Substitutions in a minibinder against a DUF2383 protein

The target is a DUF2383 domain-containing protein from Halomonadaceae.

Target sequence: MNRPVNDKNFDMVSTLYHASQGVQLSQQFSQDAKEKSDQDAQAFFDRVAQHYEDIADEARKLLKQTL

Starting binder sequence: SLKKLKKRVKKLIKELKKVVKKIKKLVKKVKDPELIRTAESHIANAEEMYGYYEMALNSENPLFVEGIIELAEDNIANLEALLKKIEESIKASQ

Predicted starting complex, target first:
Amino acid sequence: MNRPVNDKNFDMVSTLYHASQGVQLSQQFSQDAKEKSDQDAQAFFDRVAQHYEDIADEARKLLKQTL
Amino acid sequence: SLKKLKKRVKKLIKELKKVVKKIKKLVKKVKDPELIRTAESHIANAEEMYGYYEMALNSENPLFVEGIIELAEDNIANLEALLKKIEESIKASQ
């Protein structure tokens, strides 16, 4: 992956983007687990989604400090 | 809806570019070197973010799009505050 070396915001915006994708995918995986009646997997993916939300929130807050 | 969120992003990018353009024009009249440096830093950072804000227009993830909206709104608010400082500085030097 090519990233702009001199871009001050790439790492944090990339983190915000990927964590936001992580929330969406983890919620989908939780729903998949629910449809298979796999409660342990469902609970796991619910927790993963929450962790990604926390990461996205912190990345957004840190970006705000530089804007 | 995602369509409404993206319409908001488009509007914010347009507003952001307009404020940046006005700051670029007026900063040429500022005599305070610290204010000039601050303005140049904010201009460079805002212009760096244009591409990232435009990413939201092609995203299908509403959480990302909402995050971009909050960033763009905050960016505009900070630039408008800077613009006011620039206008006051120019007025004080007349």
């Amino acid at each position: 992956m090519n990233r702009p070396v001199n871009d001050k915001n790439f790492d944090m915006v990339s983190t915000l983007y990927h964590a936001s994708q992580g929330v969406q995918l983890s919620q989908q995986f939780s729903q998949d687990a629910k449809e298979k009646s796999d409660q342990d997997a469902q609970a796991f993916f619910d927790r993963v989604a929450q962790h990604y939300e926390d990461i996205a929130d912190e990345a957004r807050k840190l970006l705000k400090q530089t804007l | 809806s995602l369509k409404k969120l993206k319409k908001r992003v488009k509007k914010l990018i347009k507003e952001l570019k307009k404020v940046v353009k006005k700051i670029k024009k007026l900063v040429k009249k500022v005599k305070d070197p610290e204010l000039i440096r601050t303005a140049e830093s904010h201009i460079a950072n805002a212009e760096e973010m244009y591409g990232y804000y435009e990413m939201a227009l092609n995203s299908e993830n509403p959480l990302f799009v909402e995050g971009i909206i909050e960033l763009a709104e905050d960016n505009i608010a900070n630039l408008e505050a800077l613009l006011k400082k620039i206008e006051e500085s120019i007025k004080a030097s007349q």

Every structure and effect described here is a computed prediction, and none comes from measurement.

What does E70M do to the starting binder? E70, in the binder's third helix, rests against the target's R60 and forms salt bridges with R60 and K64. The substitution is predicted to strengthen binding, so this mutant becomes the running best, on which further substitutions are made. M70 keeps the packing against R60 but gives up the salt bridges. The contacts do not explain the gain, though it suggests that charge pairing is dispensable in this setting.

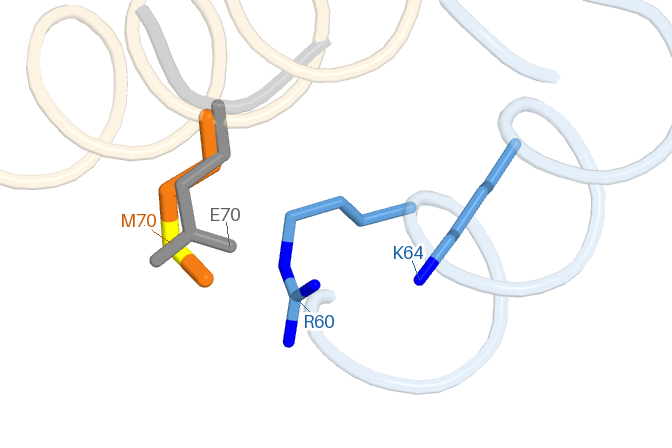
E70M beside the target's R60 and K64, with the old side chain gray, the new one orange and target residues blue. Each close-up shows one of several predicted models, with close polar atoms joined by dashes; some don't hold up in repeat predictions, and the text doesn't count them.

How does Y52V/F64I fare? Y52, in the binder's second helix, lies against the target's N9, F10 and V13, while F64, in the third, covers the target's L16 and Y17. Predicted affinity falls sharply, and the pair is dropped. The mutant has no reliable docked arrangement. Short, branched side chains probably cannot replace the broad faces of the rings, but the loss cannot be assigned to either substitution alone.

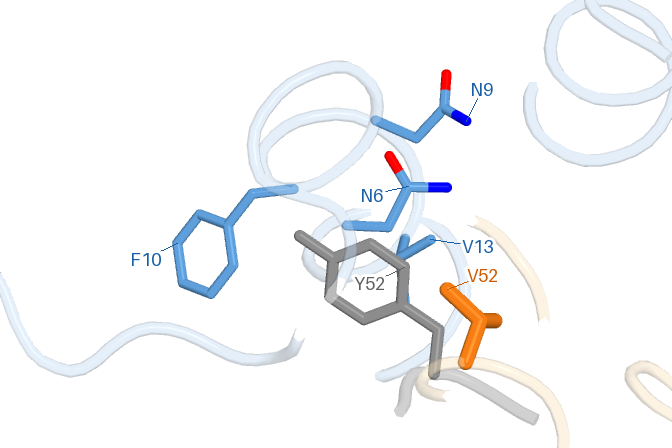
Y52V with the target's N6, N9, F10 and V13.

What follows from G67I? G67, in the binder's third helix, only grazes the target's R60. Predicted binding is much weaker, and the running best stands. I67 reaches the target's L16 and Y17, but the binder's N61 loses its hold on the target's S20 and hydrogen-bonds to Y17. In this setting, the added bulk seems to push the neighboring loop out of place.

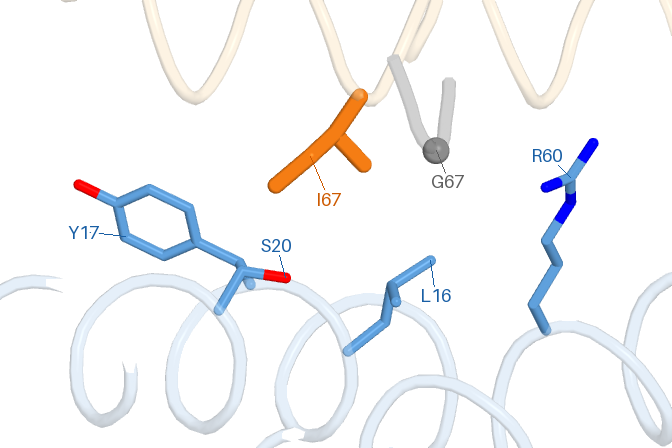
G67I with the target's L16, Y17, S20 and R60.

What is the effect of E48T? E48, in the binder's second helix, packs against the target's N9 and hydrogen-bonds to it. The substitution is predicted to weaken binding and is not kept. T48 still makes a hydrogen bond but loses the packing, and the binder's Y52 leaves the target's F10. Threonine may be too short here, and its branched side chain suits a helix less well.

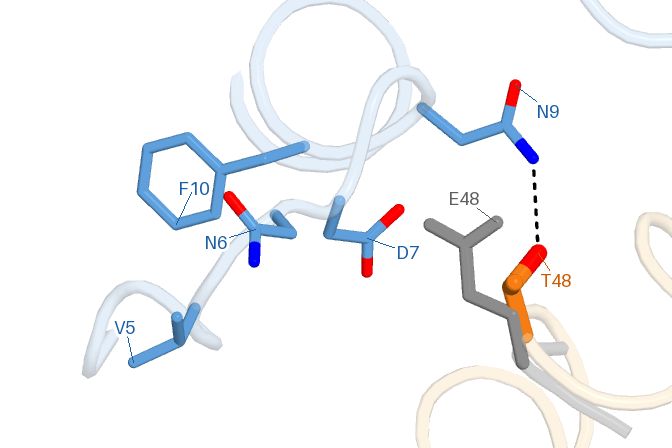
E48T with the target's V5, N6, D7, N9 and F10.

How does the binder respond to N75P? N75, in its third helix, sits against L67, the target's terminal residue. Predicted affinity drops steeply, so asparagine stays. P75 hardly reaches L67, and the binder's N45 loses its hydrogen bonds to the target's N9 and T66. Proline cannot donate a backbone hydrogen bond, so it probably distorts the helix and disturbs the neighboring one.

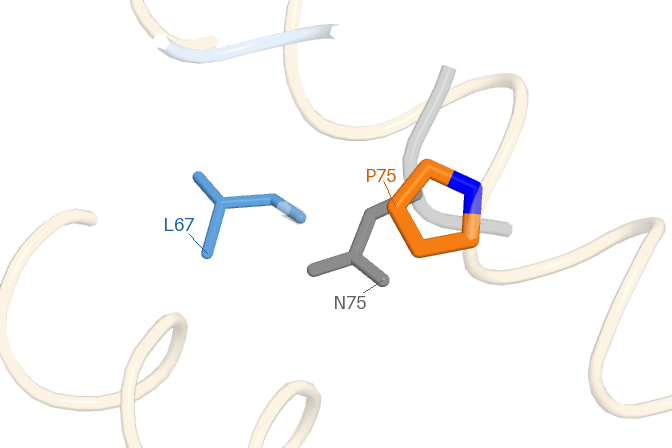
N75P beside the target's L67.

What happens with L71F/D74E? In the binder's third helix, L71 nestles among the target's R60, L63 and L67, and D74 touches the target's K64. The pair is predicted to weaken binding greatly and is discarded. F71 meets the target's L63, K64 and L67 but not R60, while E74 touches K64 and extends to L67. The binder's N78 loses that leucine. Together, the larger side chains may crowd the end of the target's helix.

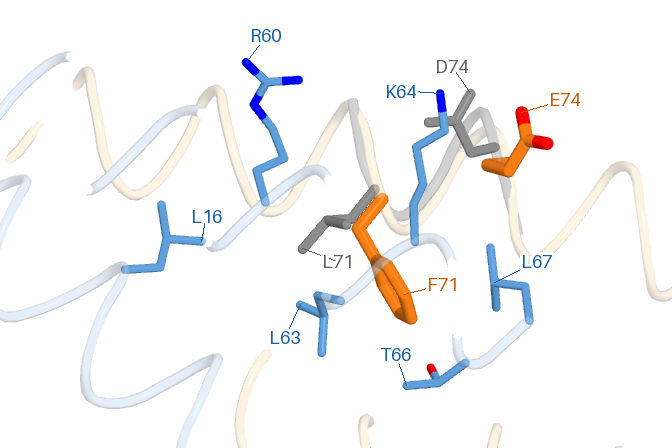
L71F/D74E with the target's L16, R60, L63, K64, T66 and L67.

What does N45E bring? N45, in the binder's second helix, hydrogen-bonds to the target's N9 and to the backbone of its T66. Predicted binding is far weaker, and the mutant is set aside. E45 makes neither bond and lies against the target's L67 instead. Asparagine can both donate and accept hydrogen bonds, whereas the longer, charged glutamate only accepts, which likely leaves it unable to link these two parts of the target.

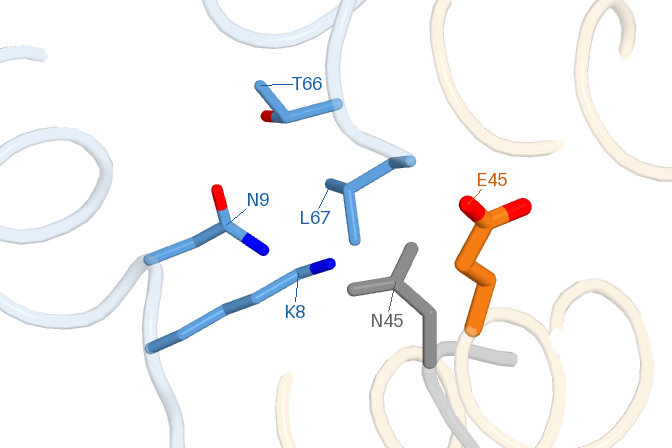
N45E with the target's K8, N9, T66 and L67.

What difference does F64Y make? The binder's F64 rests on the target's L16 and Y17. Predicted affinity falls, so phenylalanine remains. Y64 keeps those contacts and adds the target's S20, while the binder's Y52 slips off the target's N9. The hydroxyl gains no hydrogen bond to the target, and may be costly to fit against a largely nonpolar patch.

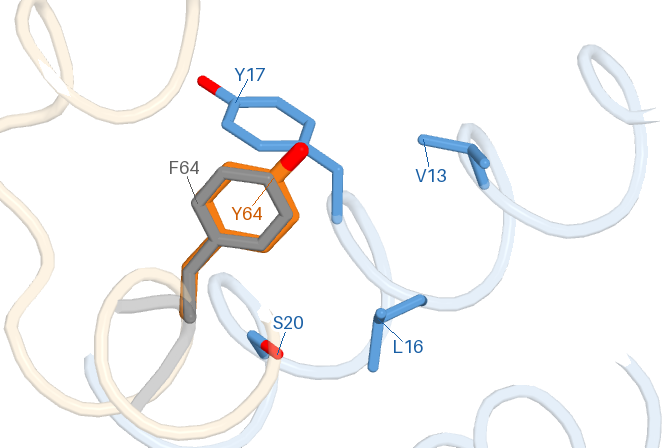
F64Y with the target's V13, L16, Y17 and S20.

How does D74N/N78R turn out? Along the binder's third helix, D74 touches the target's K64 and N78 touches its L67. Predicted binding weakens markedly, and neither substitution is carried forward. N74 stays against K64, and R78 packs against L67 and hydrogen-bonds to its backbone, but the binder's N45 and E48 lose contacts with the target's N9. The pair removes a negative charge and adds a positive one near a target lysine, which may be unfavorable.

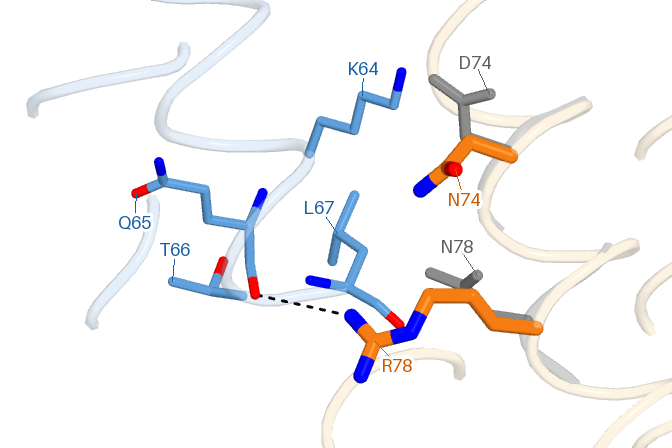
D74N/N78R with the target's K64, Q65, T66 and L67.

What comes of N61S/F64A? N61, in the loop between the binder's second and third helices, hydrogen-bonds to the target's Q21 and S20 backbone and packs against S20 and Q24. F64 covers the target's L16 and Y17. Predicted binding is weaker, and the running best is unchanged. The binder shifts on the target, with S61 bonding only to Q24 and A64 touching only Y17. Shrinking both side chains probably removes support that positions this end of the binder.

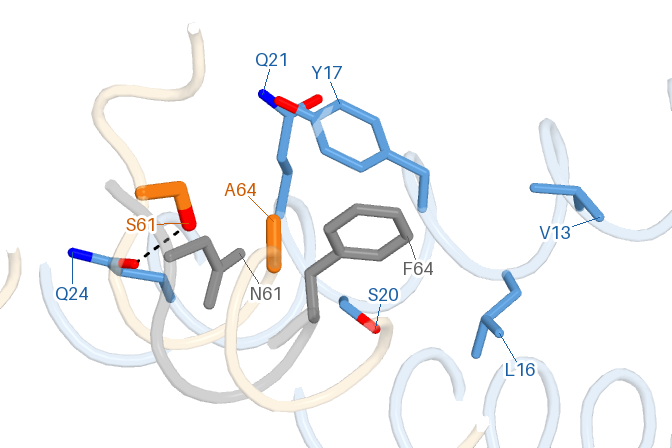
N61S/F64A with the target's V13, L16, Y17, S20, Q21 and Q24.

What does T38K/E40K/G67I do? T38 and E40, in the binder's second helix, have no lasting contact with the target, and G67 just brushes the target's R60. Predicted affinity falls a long way, and all three are dropped. Neither lysine engages the target. I67 settles on the target's L16 and Y17, and the binder's N61 again trades S20 for Y17. The resemblance to G67I alone suggests the same loop displacement, with no rescue from the lysines.

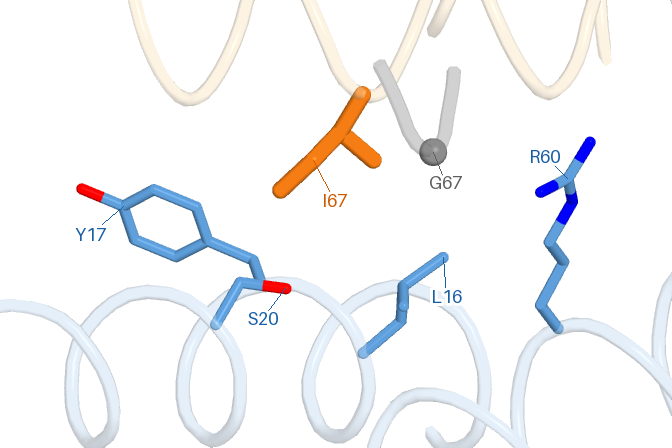
G67I with the target's L16, Y17, S20 and R60.

How does E60L compare with the running best? E60, in the binder's loop, makes only glancing contact with the target's Q24. The substitution is predicted to weaken binding and is left behind. L60 is just as marginal to the interface, so the contacts offer no explanation. An exposed loop position may simply suit a charged side chain better than a greasy one.

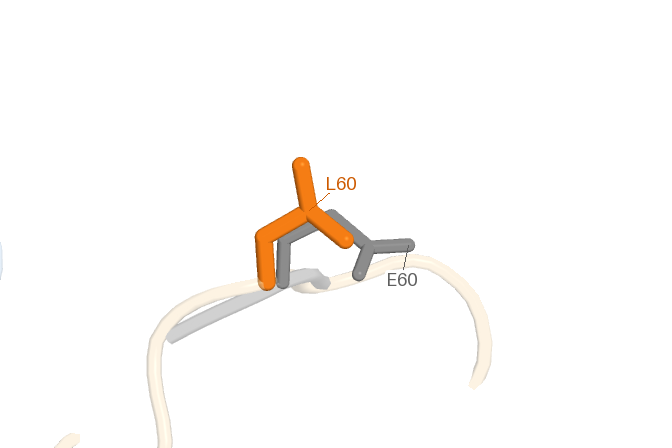
E60L, with no target residue near enough to be drawn.

What is the result of N61D/L71F/N78M? The binder's N61 engages the target's S20, Q21 and Q24, L71 sits among the target's R60, L63 and L67, and N78 touches that same L67. Predicted binding is much weaker, and the mutant is rejected. No dependable placement on the target emerges. Altering the loop and the third helix together may remove too much support, but the individual effects cannot be separated.

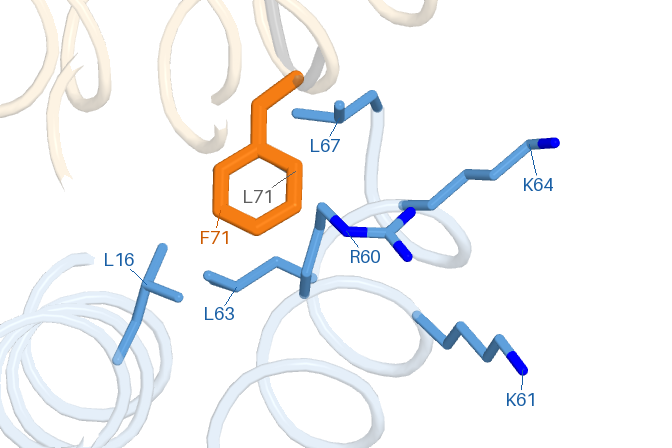
L71F, with the mutant overlaid on the running best's pose, near the target's L16, R60, K61, L63, K64 and L67.

Where does G67A/L71V lead? The binder's G67 skims the target's R60, and L71 packs against the target's R60, L63 and L67. Predicted affinity falls, so the pair is not retained. A67 gains contact with the target's L16, but V71 scarcely reaches the leucine's former partners. The packing lost with the shorter valine plausibly outweighs whatever alanine adds.

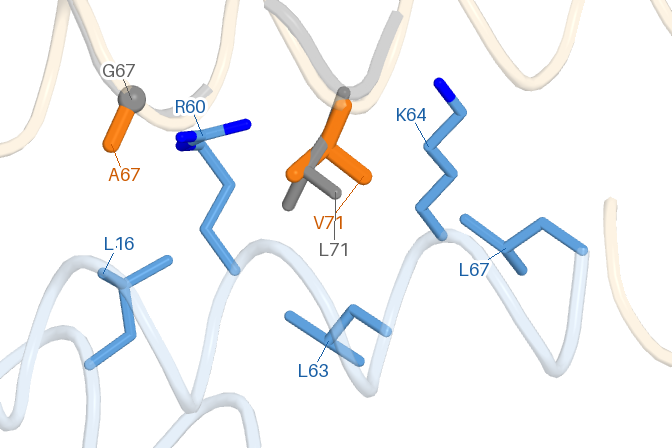
G67A/L71V with the target's L16, R60, L63, K64 and L67.

What happens with S59V/G67I/M70E? S59, in the binder's loop, has no steady partner on the target, while G67 grazes the target's R60 and M70 packs against it. Predicted binding is stronger, and this mutant becomes the running best. V59 rests on the target's Y17, I67 fits against its L16 and R60, and the restored E70 forms salt bridges with R60 and K64. The binder's E60 also gains a backbone hydrogen bond to the target's Q24.

Here I67 stays off Y17, unlike in the earlier G67I mutants, and the binder's N61 keeps its hold on S20. V59 and E70 may steady the binder so that isoleucine fills a gap without displacing the loop, although the gain belongs to the three together.

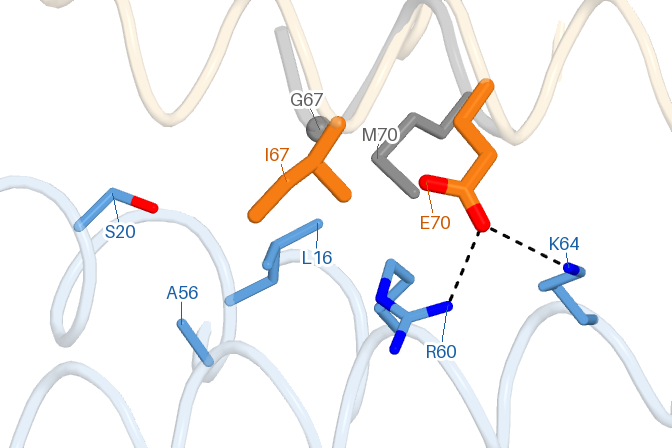
G67I and M70E with the target's L16, S20, A56, R60 and K64.

How does G51K/P62E fare? G51, in the binder's second helix, has no regular target contact, and P62, at the start of the third, only brushes the target's Q24. Predicted affinity rises, and both substitutions join the running best. K51 forms a salt bridge with the target's D7, E62 makes no lasting contact, and the binder's M49 leaves the target's V13. Lysine may offset the repulsion between D7 and the binder's nearby E48, and it favors a helix more than glycine does. E62 could also contribute, since neither is tested alone.

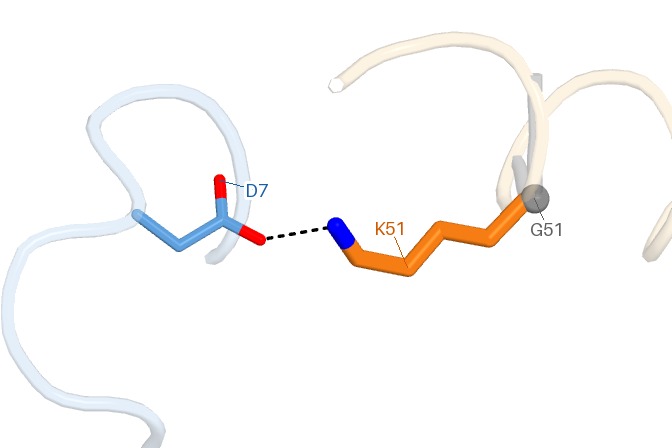
G51K beside the target's D7.

What follows from M55K/N61S/F64G? M55, in the binder's second helix, lies on the target's Y17, N61 hydrogen-bonds to the target's Q21 and S20 backbone, and F64 covers the target's L16, Y17 and S20. The combination is predicted to weaken binding severely and is dropped. K55 still touches Y17 and S61 holds S20 without Q21, but G64 makes almost no contact. The binder's E70 also loses its salt bridge to the target's K64. Removing the ring probably leaves a hollow around which the interface rearranges, though the other substitutions may share responsibility.

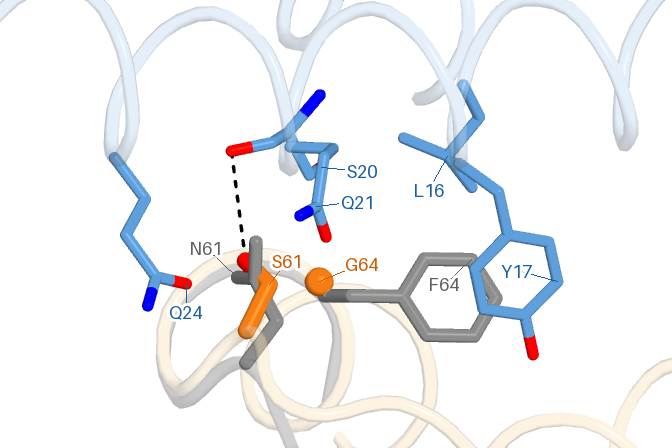
N61S and F64G with the target's L16, Y17, S20, Q21 and Q24.

What does N61D do by itself? The binder's N61 packs against the target's S20 and hydrogen-bonds to its backbone and to Q21. Predicted binding is weaker, so asparagine stays. D61 hydrogen-bonds to the target's S20, Q21 and Q24, but the binder's E60 loses its backbone bond to Q24, and F64 trades packing on S20 for a backbone hydrogen bond. Aspartate lacks the amide that can donate to a backbone carbonyl, and its charge may be costly to bury beside the binder's acidic E60 and E62.

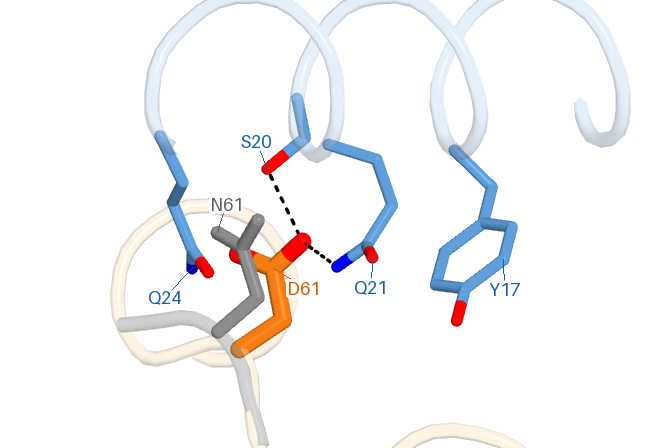
N61D with the target's Y17, S20, Q21 and Q24.

The best design overall carries G51K/S59V/P62E/G67I, with position 70 back to its original glutamate. Its predicted binding is far stronger than that of the starting binder, and its interface is modelled with confidence.

Final binder sequence: SLKKLKKRVKKLIKELKKVVKKIKKLVKKVKDPELIRTAESHIANAEEMYKYYEMALNVENELFVEIIIELAEDNIANLEALLKKIEESIKASQ

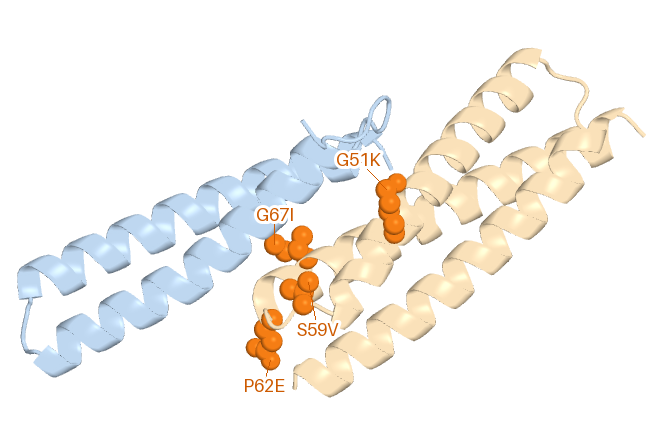
The whole final complex, with the target pale blue, the binder pale orange and side chains that differ from the start as orange spheres.

Around the target's D7 and N9, the predictions favor a polar network: asparagine at binder position 45, glutamate at 48 and, in company with E62, lysine at 51. Across the target's F10, V13, L16 and Y17, they favor keeping the binder's rings, Y52 and an unhydroxylated F64, with M55 and V59 against Y17. The loop does best with a neutral asparagine at 61, holding the target's S20 and Q21, and with glutamate rather than leucine at 60.

Along the target's last helix, the predictions favor keeping leucine at binder position 71, along with D74, N75 and N78. Isoleucine at 67 is favored only together with V59 and E70, while methionine is preferred at 70 in the starting setting, with glycine at 67. The predictions argue against shrinking the aromatic side chains, placing proline in the middle of the third helix, replacing the amides at 45 and 61 with acids, and gaining a local contact at the cost of displacing its neighbors.